The binder covers a patch on a TetR family transcriptional regulator from Actinomycetes, where short helices and their connecting loops present a tyrosine, small side chains and exposed backbone, with charged residues around the rim. The binder is a 70-residue minibinder that lays two helices against this surface.

Target sequence: MATKESVTEPHRLTPKGRATRERIVATAAQLMYDHGVAATSPGDVQKAAGVGASQMYHYFQDKEALIRAVIAHRVQALLATLGGLDSMEGLRAWRDFVVDTQRQRNCAGGCPLGSLVGELAEPFPDCRADLVAGFDQWEAAIREGLQAMWDRGELRRKANPDRLATVLLAAVEGGMLLAQVRRDPAPLETALDDVLDRIEDLRPRRAPAGQ

Starting binder sequence: MTLQELLESYEEQTEIFEFFQGRLEYHANKVRENPGNQDAKDMVILILFAMIETLEAMEKLAKQIIKKLQ

Predicted complex (target, then binder):
């Protein structure tokens, strides 16, 4: 199955090869989320994905390459959930989505992206760089939503979308960490609701007569 | 498959086996340098399974070649 020429970049694969690679990555992402990166071998992933060992090596020639693909997979999944952050209704819907997702898992596993920082940031510099890029994209999605609200006059001029985005990202990550360790979504709810209450307080209270 | 196609397929498998021998040596050297390197040990195991798959393919082709020669 594998040849020297079969070790290729994702963009050089056939549609069938890309689908197989994606199945391997999705399997790895789930196993690593459930058991941790250190406890998940490429062989574990190979068996769970139902691929041959030479097939597995064809797509991933070391564990770090597999881990980087898992990071990209989790970033893509995260960004797909970040619609509608340009209104208070959208921000509250996102808050409910995050909290409900944690409840459904009994707060096990924590943030799919944030949980990787503790395991990977020190031993794997390239993985750390990928995580930085992922969090930057997350923060940018929040900032852009808040900026759109600010541009439309839905936030008072003193509101700072850049600062609020950083605080909201920190609140969701810290909240998920505490929810995970306590098996209790209350810290996550508290952190998110406090920031959303601050954003709500930065809305115009009432349009003045004549505006 | 023709006999010629079977012989060519067999040669392709020997080349794949030799490739994995080199990859095995690379990762095995990492284990020798650091016996605590679990990631390298895991790669050695995966590569050994890949080599077993290759040997199984060669066995199947060898049987087909023998059948063509009889």
């Amino acid at each position: 199955m594998a040849t020297k020429e079969s070790v290729t970049e994702p963009h050089r694969l056939t549609p069938k090869g890309r689908a197989t690679r994606e199945r391997i990555v999705a399997t790895a992402a789930q196993l690593m989320y459930d058991h941790g990166v250190a406890a998940t071998s490429p062989g574990d992933v190979q068996k769970a994905a139902g691929v041959g060992a030479s097939q597995m090596y064809h797509y991933f020639q070391d564990k770090e390459a597999l881990i980087r693909a898992v990071i990209a997979h989790r970033v893509q999944a995260l960004l797909a959930t970040l619609g509608g952050l340009d209104s208070m209704e959208g921000l509250r819907a996102w808050r409910d989505f995050v909290v409900d997702t944690q409840r459904q898992r009994n707060c096990a596993g924590g943030c799919p992206l944030g949980s990787l920082v503790g395991e990977l940031a020190e031993p794997f510099p390239d993985c750390r760089a990928d995580l930085v890029a992922g969090f930057d994209q997350w923060e940018a999605a929040i900032r852009e939503g808040l900026q759109a609200m600010w541009d439309r006059g839905e936030l008072r001029r003193k509101a700072n979308p850049d600062r609020l985005a950083t605080v909201l990202l920190a609140a969701v990550e810290g909240g998920m960490l505490l929810a995970q360790v306590r098996r209790d979504p209350a810290p996550l709810e508290t952190a998110l609701d406090d920031v959303l209450d601050r954003i709500e307080d930065l809305r115009p209270r009432r349009a003045p007569a004549g505006q | 498959m023709t006999l010629q196609e079977l012989l060519e397929s067999y040669e392709e498998q020997t080349e794949i086996f030799e490739f994995f021998q080199g990859r095995l040596e690379y990762h095995a050297n990492k284990v020798r340098e650091n016996p605590g390197n679990q990631d390298a040990k895991d790669m050695v195991i995966l590569i050994l399974f890949a080599m077993i798959e290759t040997l199984e393919a060669m066995e199947k082709l060898a049987k087909q070649i023998i059948k063509k020669l009889q």

In the starting design, binder F19, F20, R23, M43, L46 and I47 gather around target Y57. Binder A50 and E53 lie against the target stretch from G52 to S54, and binder D39 forms a salt bridge with target K63. Each step makes its swaps in the best design so far, called the incumbent. All structures and effects on binding described here come from computation, and none has been measured.

## Step 1: E12D/R23E

With E12D/R23E in place, the binder is predicted to engage the target better than the starting design does. On the first helix, binder R23 lies against target Y57 and hydrogen bonds to it. E23 keeps both interactions and adds a salt bridge to target K4, while binder H27 gains a hydrogen bond to Y57.

Replacing a positive charge with a negative one beside a lysine is a plausible source of the gain. Binder position 12 has no lasting target contact with either side chain, although the paired test cannot exclude a contribution from it. Both swaps enter the incumbent.

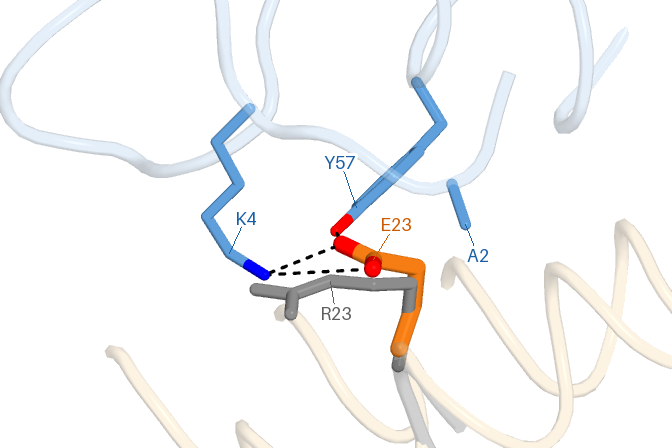
R23E is shown near target A2, K4 and Y57, with the old side chain gray, the new one orange and target residues blue. Here and below, any dashes link polar atoms that lie close in one sampled model; some don't hold up in repeat predictions, and the text doesn't count them.

## Step 2: F19H/A50L

For F19H/A50L, the computed verdict on binding is much worse. In the incumbent, binder F19 rests on target Y57, and binder A50, on the second helix, sits against target A53 and S54. The variant has no reliable pose from which to read new contacts. Histidine is more polar than phenylalanine, and leucine needs much more room than alanine, so either swap could be responsible. Neither is kept.

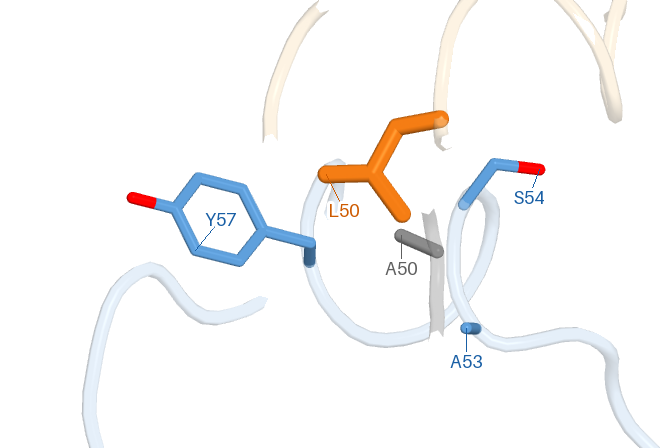
A50L is shown with target A53, S54 and Y57.

## Step 3: A50R

Owing to A50R, the modelled complex weakens greatly. The binder adopts a different pose, in which R50 lies against target Y57 and H58 and hydrogen bonds to H58 and the backbone of target T3 and E5. These contacts replace the alanine's fit against target A53 and S54. The likely reading is that the original arrangement has no room for a long, charged side chain, which also casts suspicion on the leucine of step 2. A50 stays.

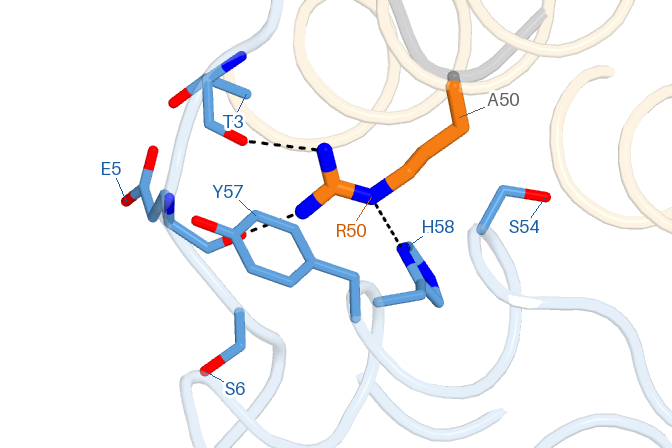
A50R is shown with target T3, E5, S54, Y57 and H58, with the old binder laid onto the new pose.

## Step 4: F19Y/E23Y

Should the binder carry F19Y/E23Y, its affinity is expected to fall sharply. Binder Y19 only grazes target Y57, which F19 packs against. Binder Y23 touches target M1, T3 and Y57 but loses the glutamate's salt bridge to K4 and hydrogen bond to Y57. Binder E53 gains a hydrogen bond to target S54, evidently without making up the difference. The lost polar pairing and the looser ring contact may both matter, and the incumbent stands.

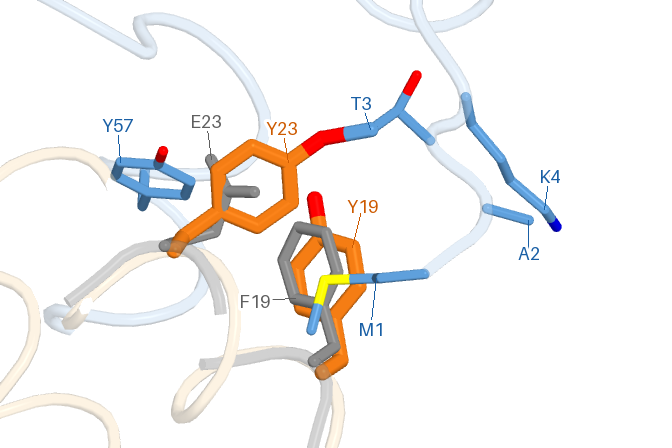
F19Y and E23Y are shown with target M1, T3, K4 and Y57.

## Step 5: E53W

Computed scoring places E53W far below the incumbent. Binder E53 lies over target G52 and A53 and hydrogen bonds to the backbone of A53 and S54. With tryptophan there, the binder cannot be placed with confidence. A carboxylate suits the exposed backbone NH groups at the start of a helix, whereas a bulky indole cannot accept their hydrogen bonds. That difference probably explains the loss, and this single swap shows how much the design relies on the position. E53 is retained.

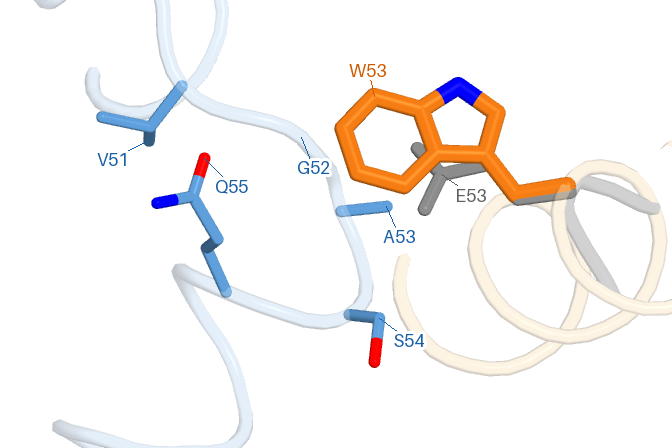
E53W is shown with target G52, A53 and S54, with the variant laid onto the earlier design's pose.

## Step 6: F19E/I47A

After F19E/I47A, the interface is predicted to be far less stable. Binder F19 and I47 reach target Y57 from different helices, and no dependable pose remains once both are changed. Glutamate puts a charge where a nonpolar ring was, while alanine removes most of the isoleucine side chain. Together they plausibly strip away too much of the tyrosine's hydrophobic surroundings, though their shares cannot be separated. Both are discarded.

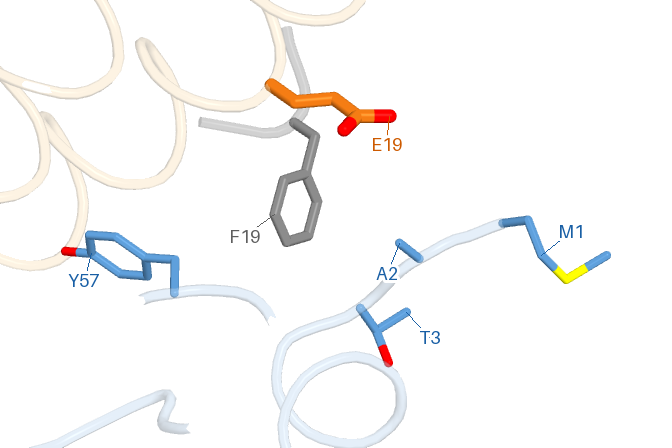
F19E is shown with target M1, A2, T3 and Y57.

## Step 7: E23Q/A50L

With E23Q/A50L in place, the modelled binder engages the target far less well than the incumbent, and its position becomes uncertain. At binder position 23, glutamine could still hydrogen bond to target Y57 but lacks the charge for a salt bridge to K4. Leucine again puts bulk where binder A50 meets target A53 and S54. Since A50L also appears in step 2, it may account for the loss by itself, so this step says little about glutamine. The incumbent is unchanged.

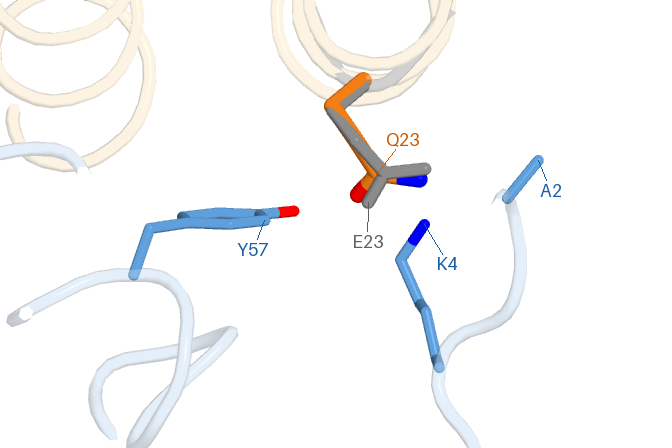
E23Q is shown with target A2, K4 and Y57, with the variant laid onto the earlier design's pose.

## Step 8: I47V

For I47V, the predicted verdict on binding is an improvement. Binder position 47 packs against target Y57 both before and after the swap, so the contacts alone do not explain the gain. Valine keeps the branched, nonpolar character of isoleucine with one carbon fewer, which may let the tyrosine settle more comfortably against the second helix. V47 joins the incumbent.

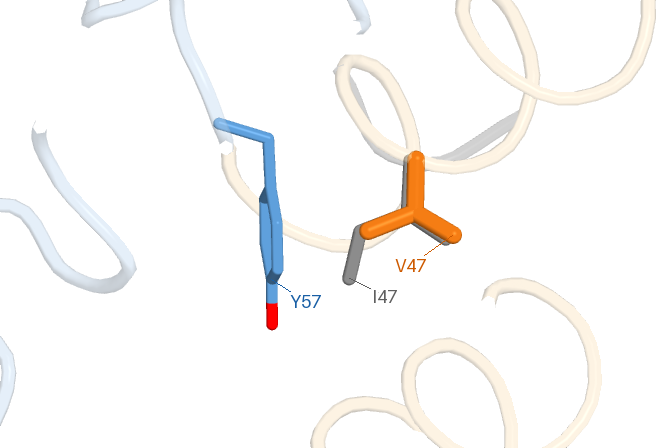
I47V is shown with target Y57.

## Step 9: H27W/T54I

Owing to H27W/T54I, the complex is predicted to strengthen. Binder H27 touches target Y57 and hydrogen bonds both to it and to the backbone of target Q61. W27 keeps the hydrogen bond to Y57, gives up the other two interactions and lies against target D62. An indole can still donate a hydrogen bond while offering a broader face to this loop, which may be an advantage.

Binder position 54 makes no persistent target contact as threonine or isoleucine, but it could act through the binder's own packing. The credit therefore belongs to the pair, and both swaps are carried forward.

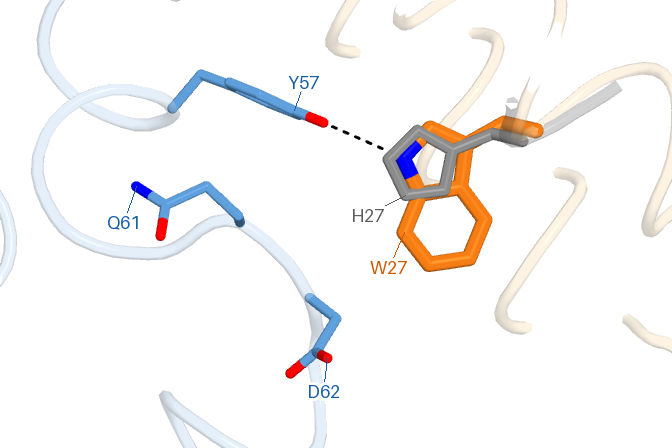
H27W is shown with target Y57, Q61 and D62.

## Step 10: E8K/F49N

Should the binder carry E8K/F49N, its computed affinity holds about steady. Binder position 8 has no regular contact with the target before or after its charge is reversed. Binder position 49 just brushes target A53, whether it is phenylalanine or asparagine. Such large chemical changes probably pass unnoticed because both sites lie outside the core of the interface. With no clear gain, the incumbent keeps E8 and F49.

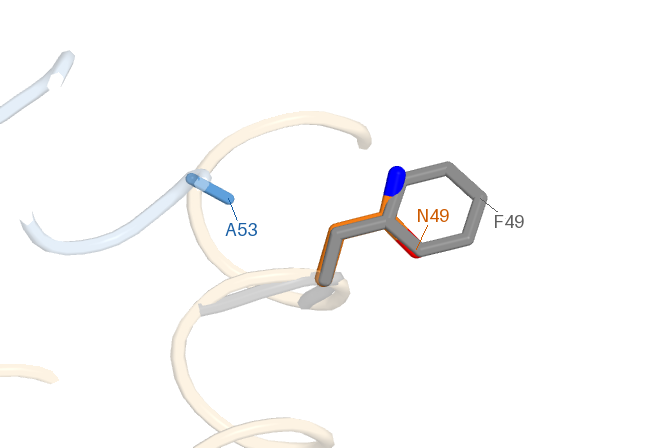
F49N is shown with target A53.

## Step 11: D39Q/V47D

Scoring of D39Q/V47D puts its predicted binding well below that of the incumbent. No trustworthy pose emerges. Glutamine removes the charge with which binder D39 pairs with target K63, and aspartate brings a charge to the spot where binder V47 meets the ring of target Y57. Aspartate is close to valine in size, but burying a carboxylate is costly. Either change could cause the drop, and neither is adopted.

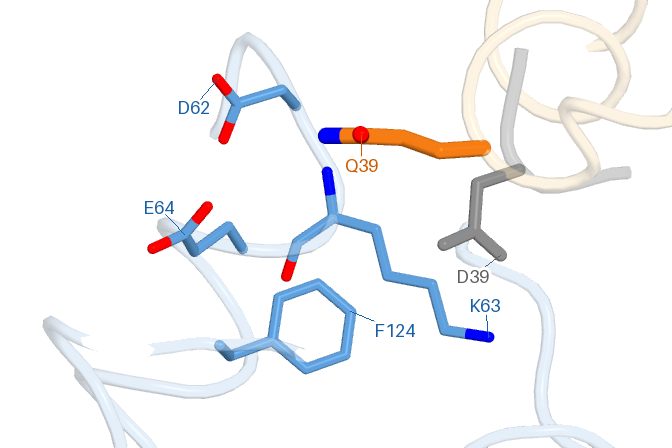
D39Q is shown with target D62, K63, E64 and F124, with the variant laid onto the earlier design's pose.

## Step 12: L46I/E53F

After L46I/E53F, the modelled interface is much less stable. In the incumbent, binder L46 fits against target Q46, A53 and M56, while binder E53 hydrogen bonds to target S54 and the backbone of A53 and S54. The variant has no well-defined placement. Phenylalanine cannot make those hydrogen bonds, so the result agrees with step 5. Isoleucine branches closer to the backbone than leucine and might also fit poorly, but its effect is not isolated. Both swaps are dropped.

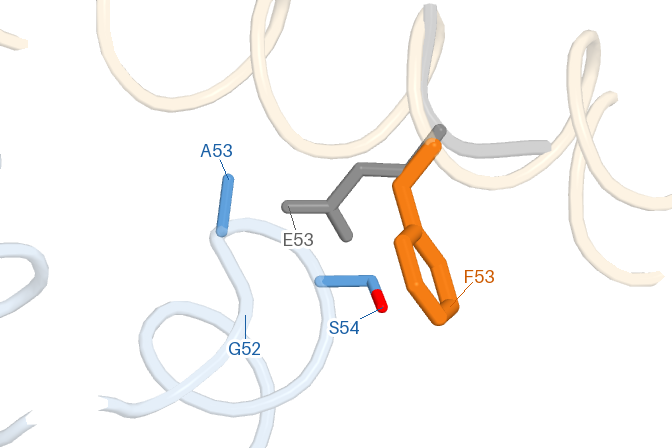
E53F is shown with target G52, A53 and S54, with the variant laid onto the earlier design's pose.

## Step 13: F20M/L46F

With F20M/L46F in place, predicted engagement of the target is far poorer than in the incumbent. Binder F46 keeps the leucine's contacts and also reaches target P42, G43 and Y57. Meanwhile, binder M20 still touches Y57 but loses the phenylalanine's contact with target S54, and binder E53 loses a hydrogen bond to S54.

Touching more residues does not guarantee a better fit. The larger ring at position 46 may push the binder out of register, or the flexible methionine may fill the space beside S54 less well. F20 and L46 remain.

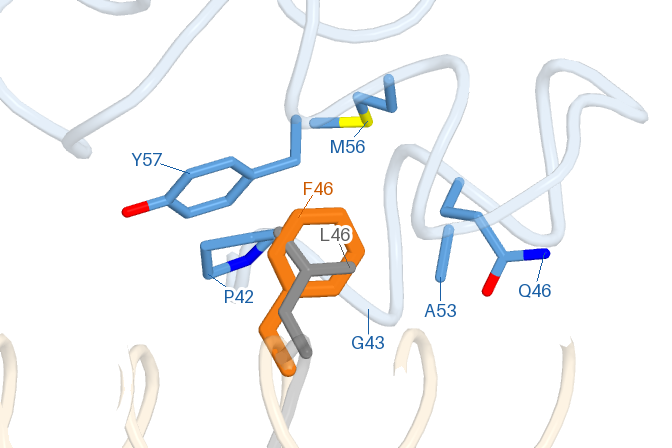
L46F is shown with target P42, G43, Q46, A53, M56 and Y57.

## Step 14: S9D/F49P

For S9D/F49P, the computed binding verdict is greatly worsened. The contacts offer no explanation: binder position 9 stays without a lasting target partner, and P49 skims target A53 much as F49 does. Proline, however, lacks the backbone NH needed within a helix and may distort the stretch carrying binder L46, A50 and E53. That would reconcile this result with the tolerated asparagine of step 10, although S9D cannot be ruled out. The incumbent is kept.

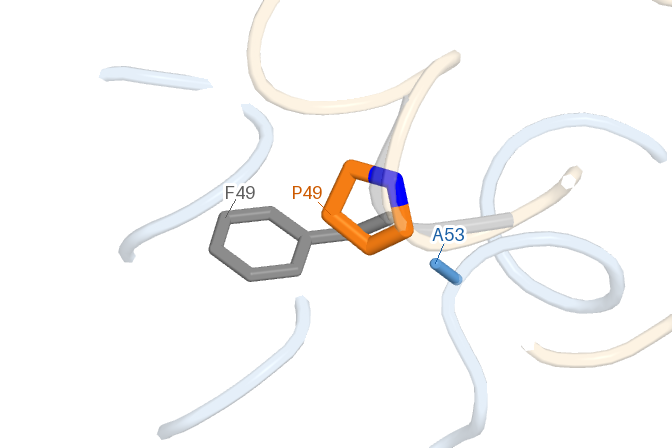
F49P is shown with target A53.

## Step 15: F49R/E53P

Owing to F49R/E53P, the predicted complex weakens severely, leaving no credible pose. Binder F49 has only a marginal contact with target A53 to lose, though arginine adds a charge there. Proline at binder position 53 removes the carboxylate that bonds to the backbone of target A53 and S54, and may also bend the second helix. Given step 5, E53P is the likelier cause. Neither swap is taken up.

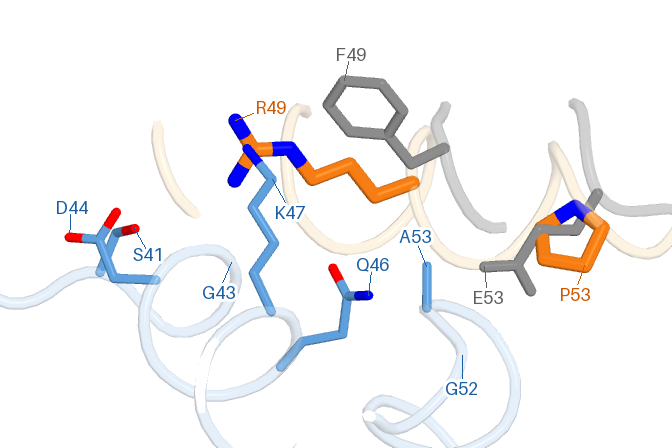
F49R and E53P are shown with target Q46, K47, G52 and A53, with the variant laid onto the earlier design's pose.

## Step 16: E15R/M43Q

Should the binder carry E15R/M43Q, its affinity is predicted to drop steeply. Binder E15 has no stable target contact, whereas binder M43 nestles among target P42, Y57, Q61 and D62. The variant cannot be positioned reliably. Glutamine has a similar reach to methionine but ends in a polar amide, which plausibly suits the proline and tyrosine rings less well. An effect of the charge reversal at position 15 remains possible. The incumbent stands.

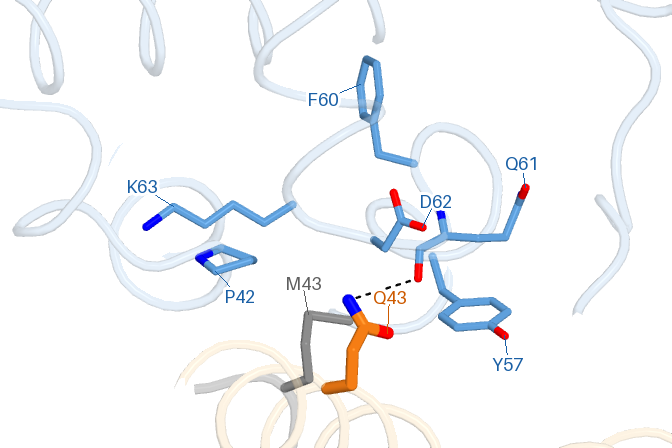
M43Q is shown with target P42, Y57, Q61 and D62.

## The resulting design

The best design is the incumbent from step 9, carrying E12D/R23E/H27W/I47V/T54I. It is predicted to bind far better than the starting design, and its interface is modelled with confidence.

Final binder sequence: MTLQELLESYEDQTEIFEFFQGELEYWANKVRENPGNQDAKDMVILVLFAMIEILEAMEKLAKQIIKKLQ

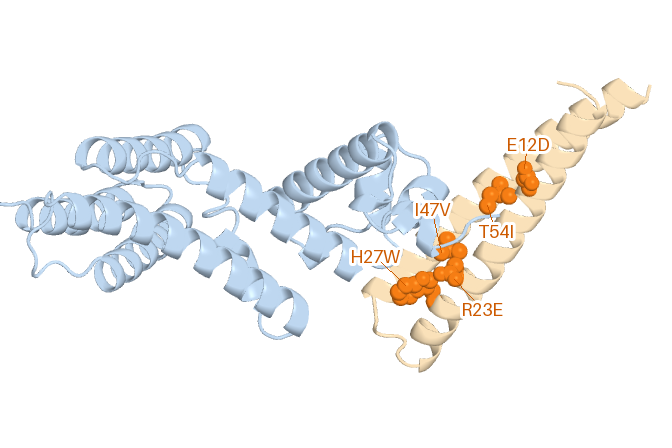
The whole final complex is shown with the target pale blue, the binder pale orange and the side chains that differ from the start as orange spheres.

## What this target wants from a binder

The predictions favor a close, largely nonpolar surround for target Y57, supplied by binder F19, F20, M43 and V47, with L46 filling the neighboring space against target A53 and M56. Of these, only position 47 is tested alone, and there valine is preferred to isoleucine. Binder A50 appears to need a very small side chain where it meets target A53 and S54.

Around this core, the favored design places polar groups next to specific partners. Binder E53 offers a carboxylate to the backbone of target A53 and S54, E23 pairs with target K4 and hydrogen bonds to Y57, and D39 pairs with target K63. Binder W27 hydrogen bonds to Y57 and covers target D62, though its benefit is seen only together with I54.

The predictions most clearly disfavor bulk at binder position 50 and loss of the glutamate at 53. Paired swaps also caution against making positions 19, 43 or 47 more polar, reshaping 20 and 46, removing the negative charge at 23 or 39, and putting proline into the second helix.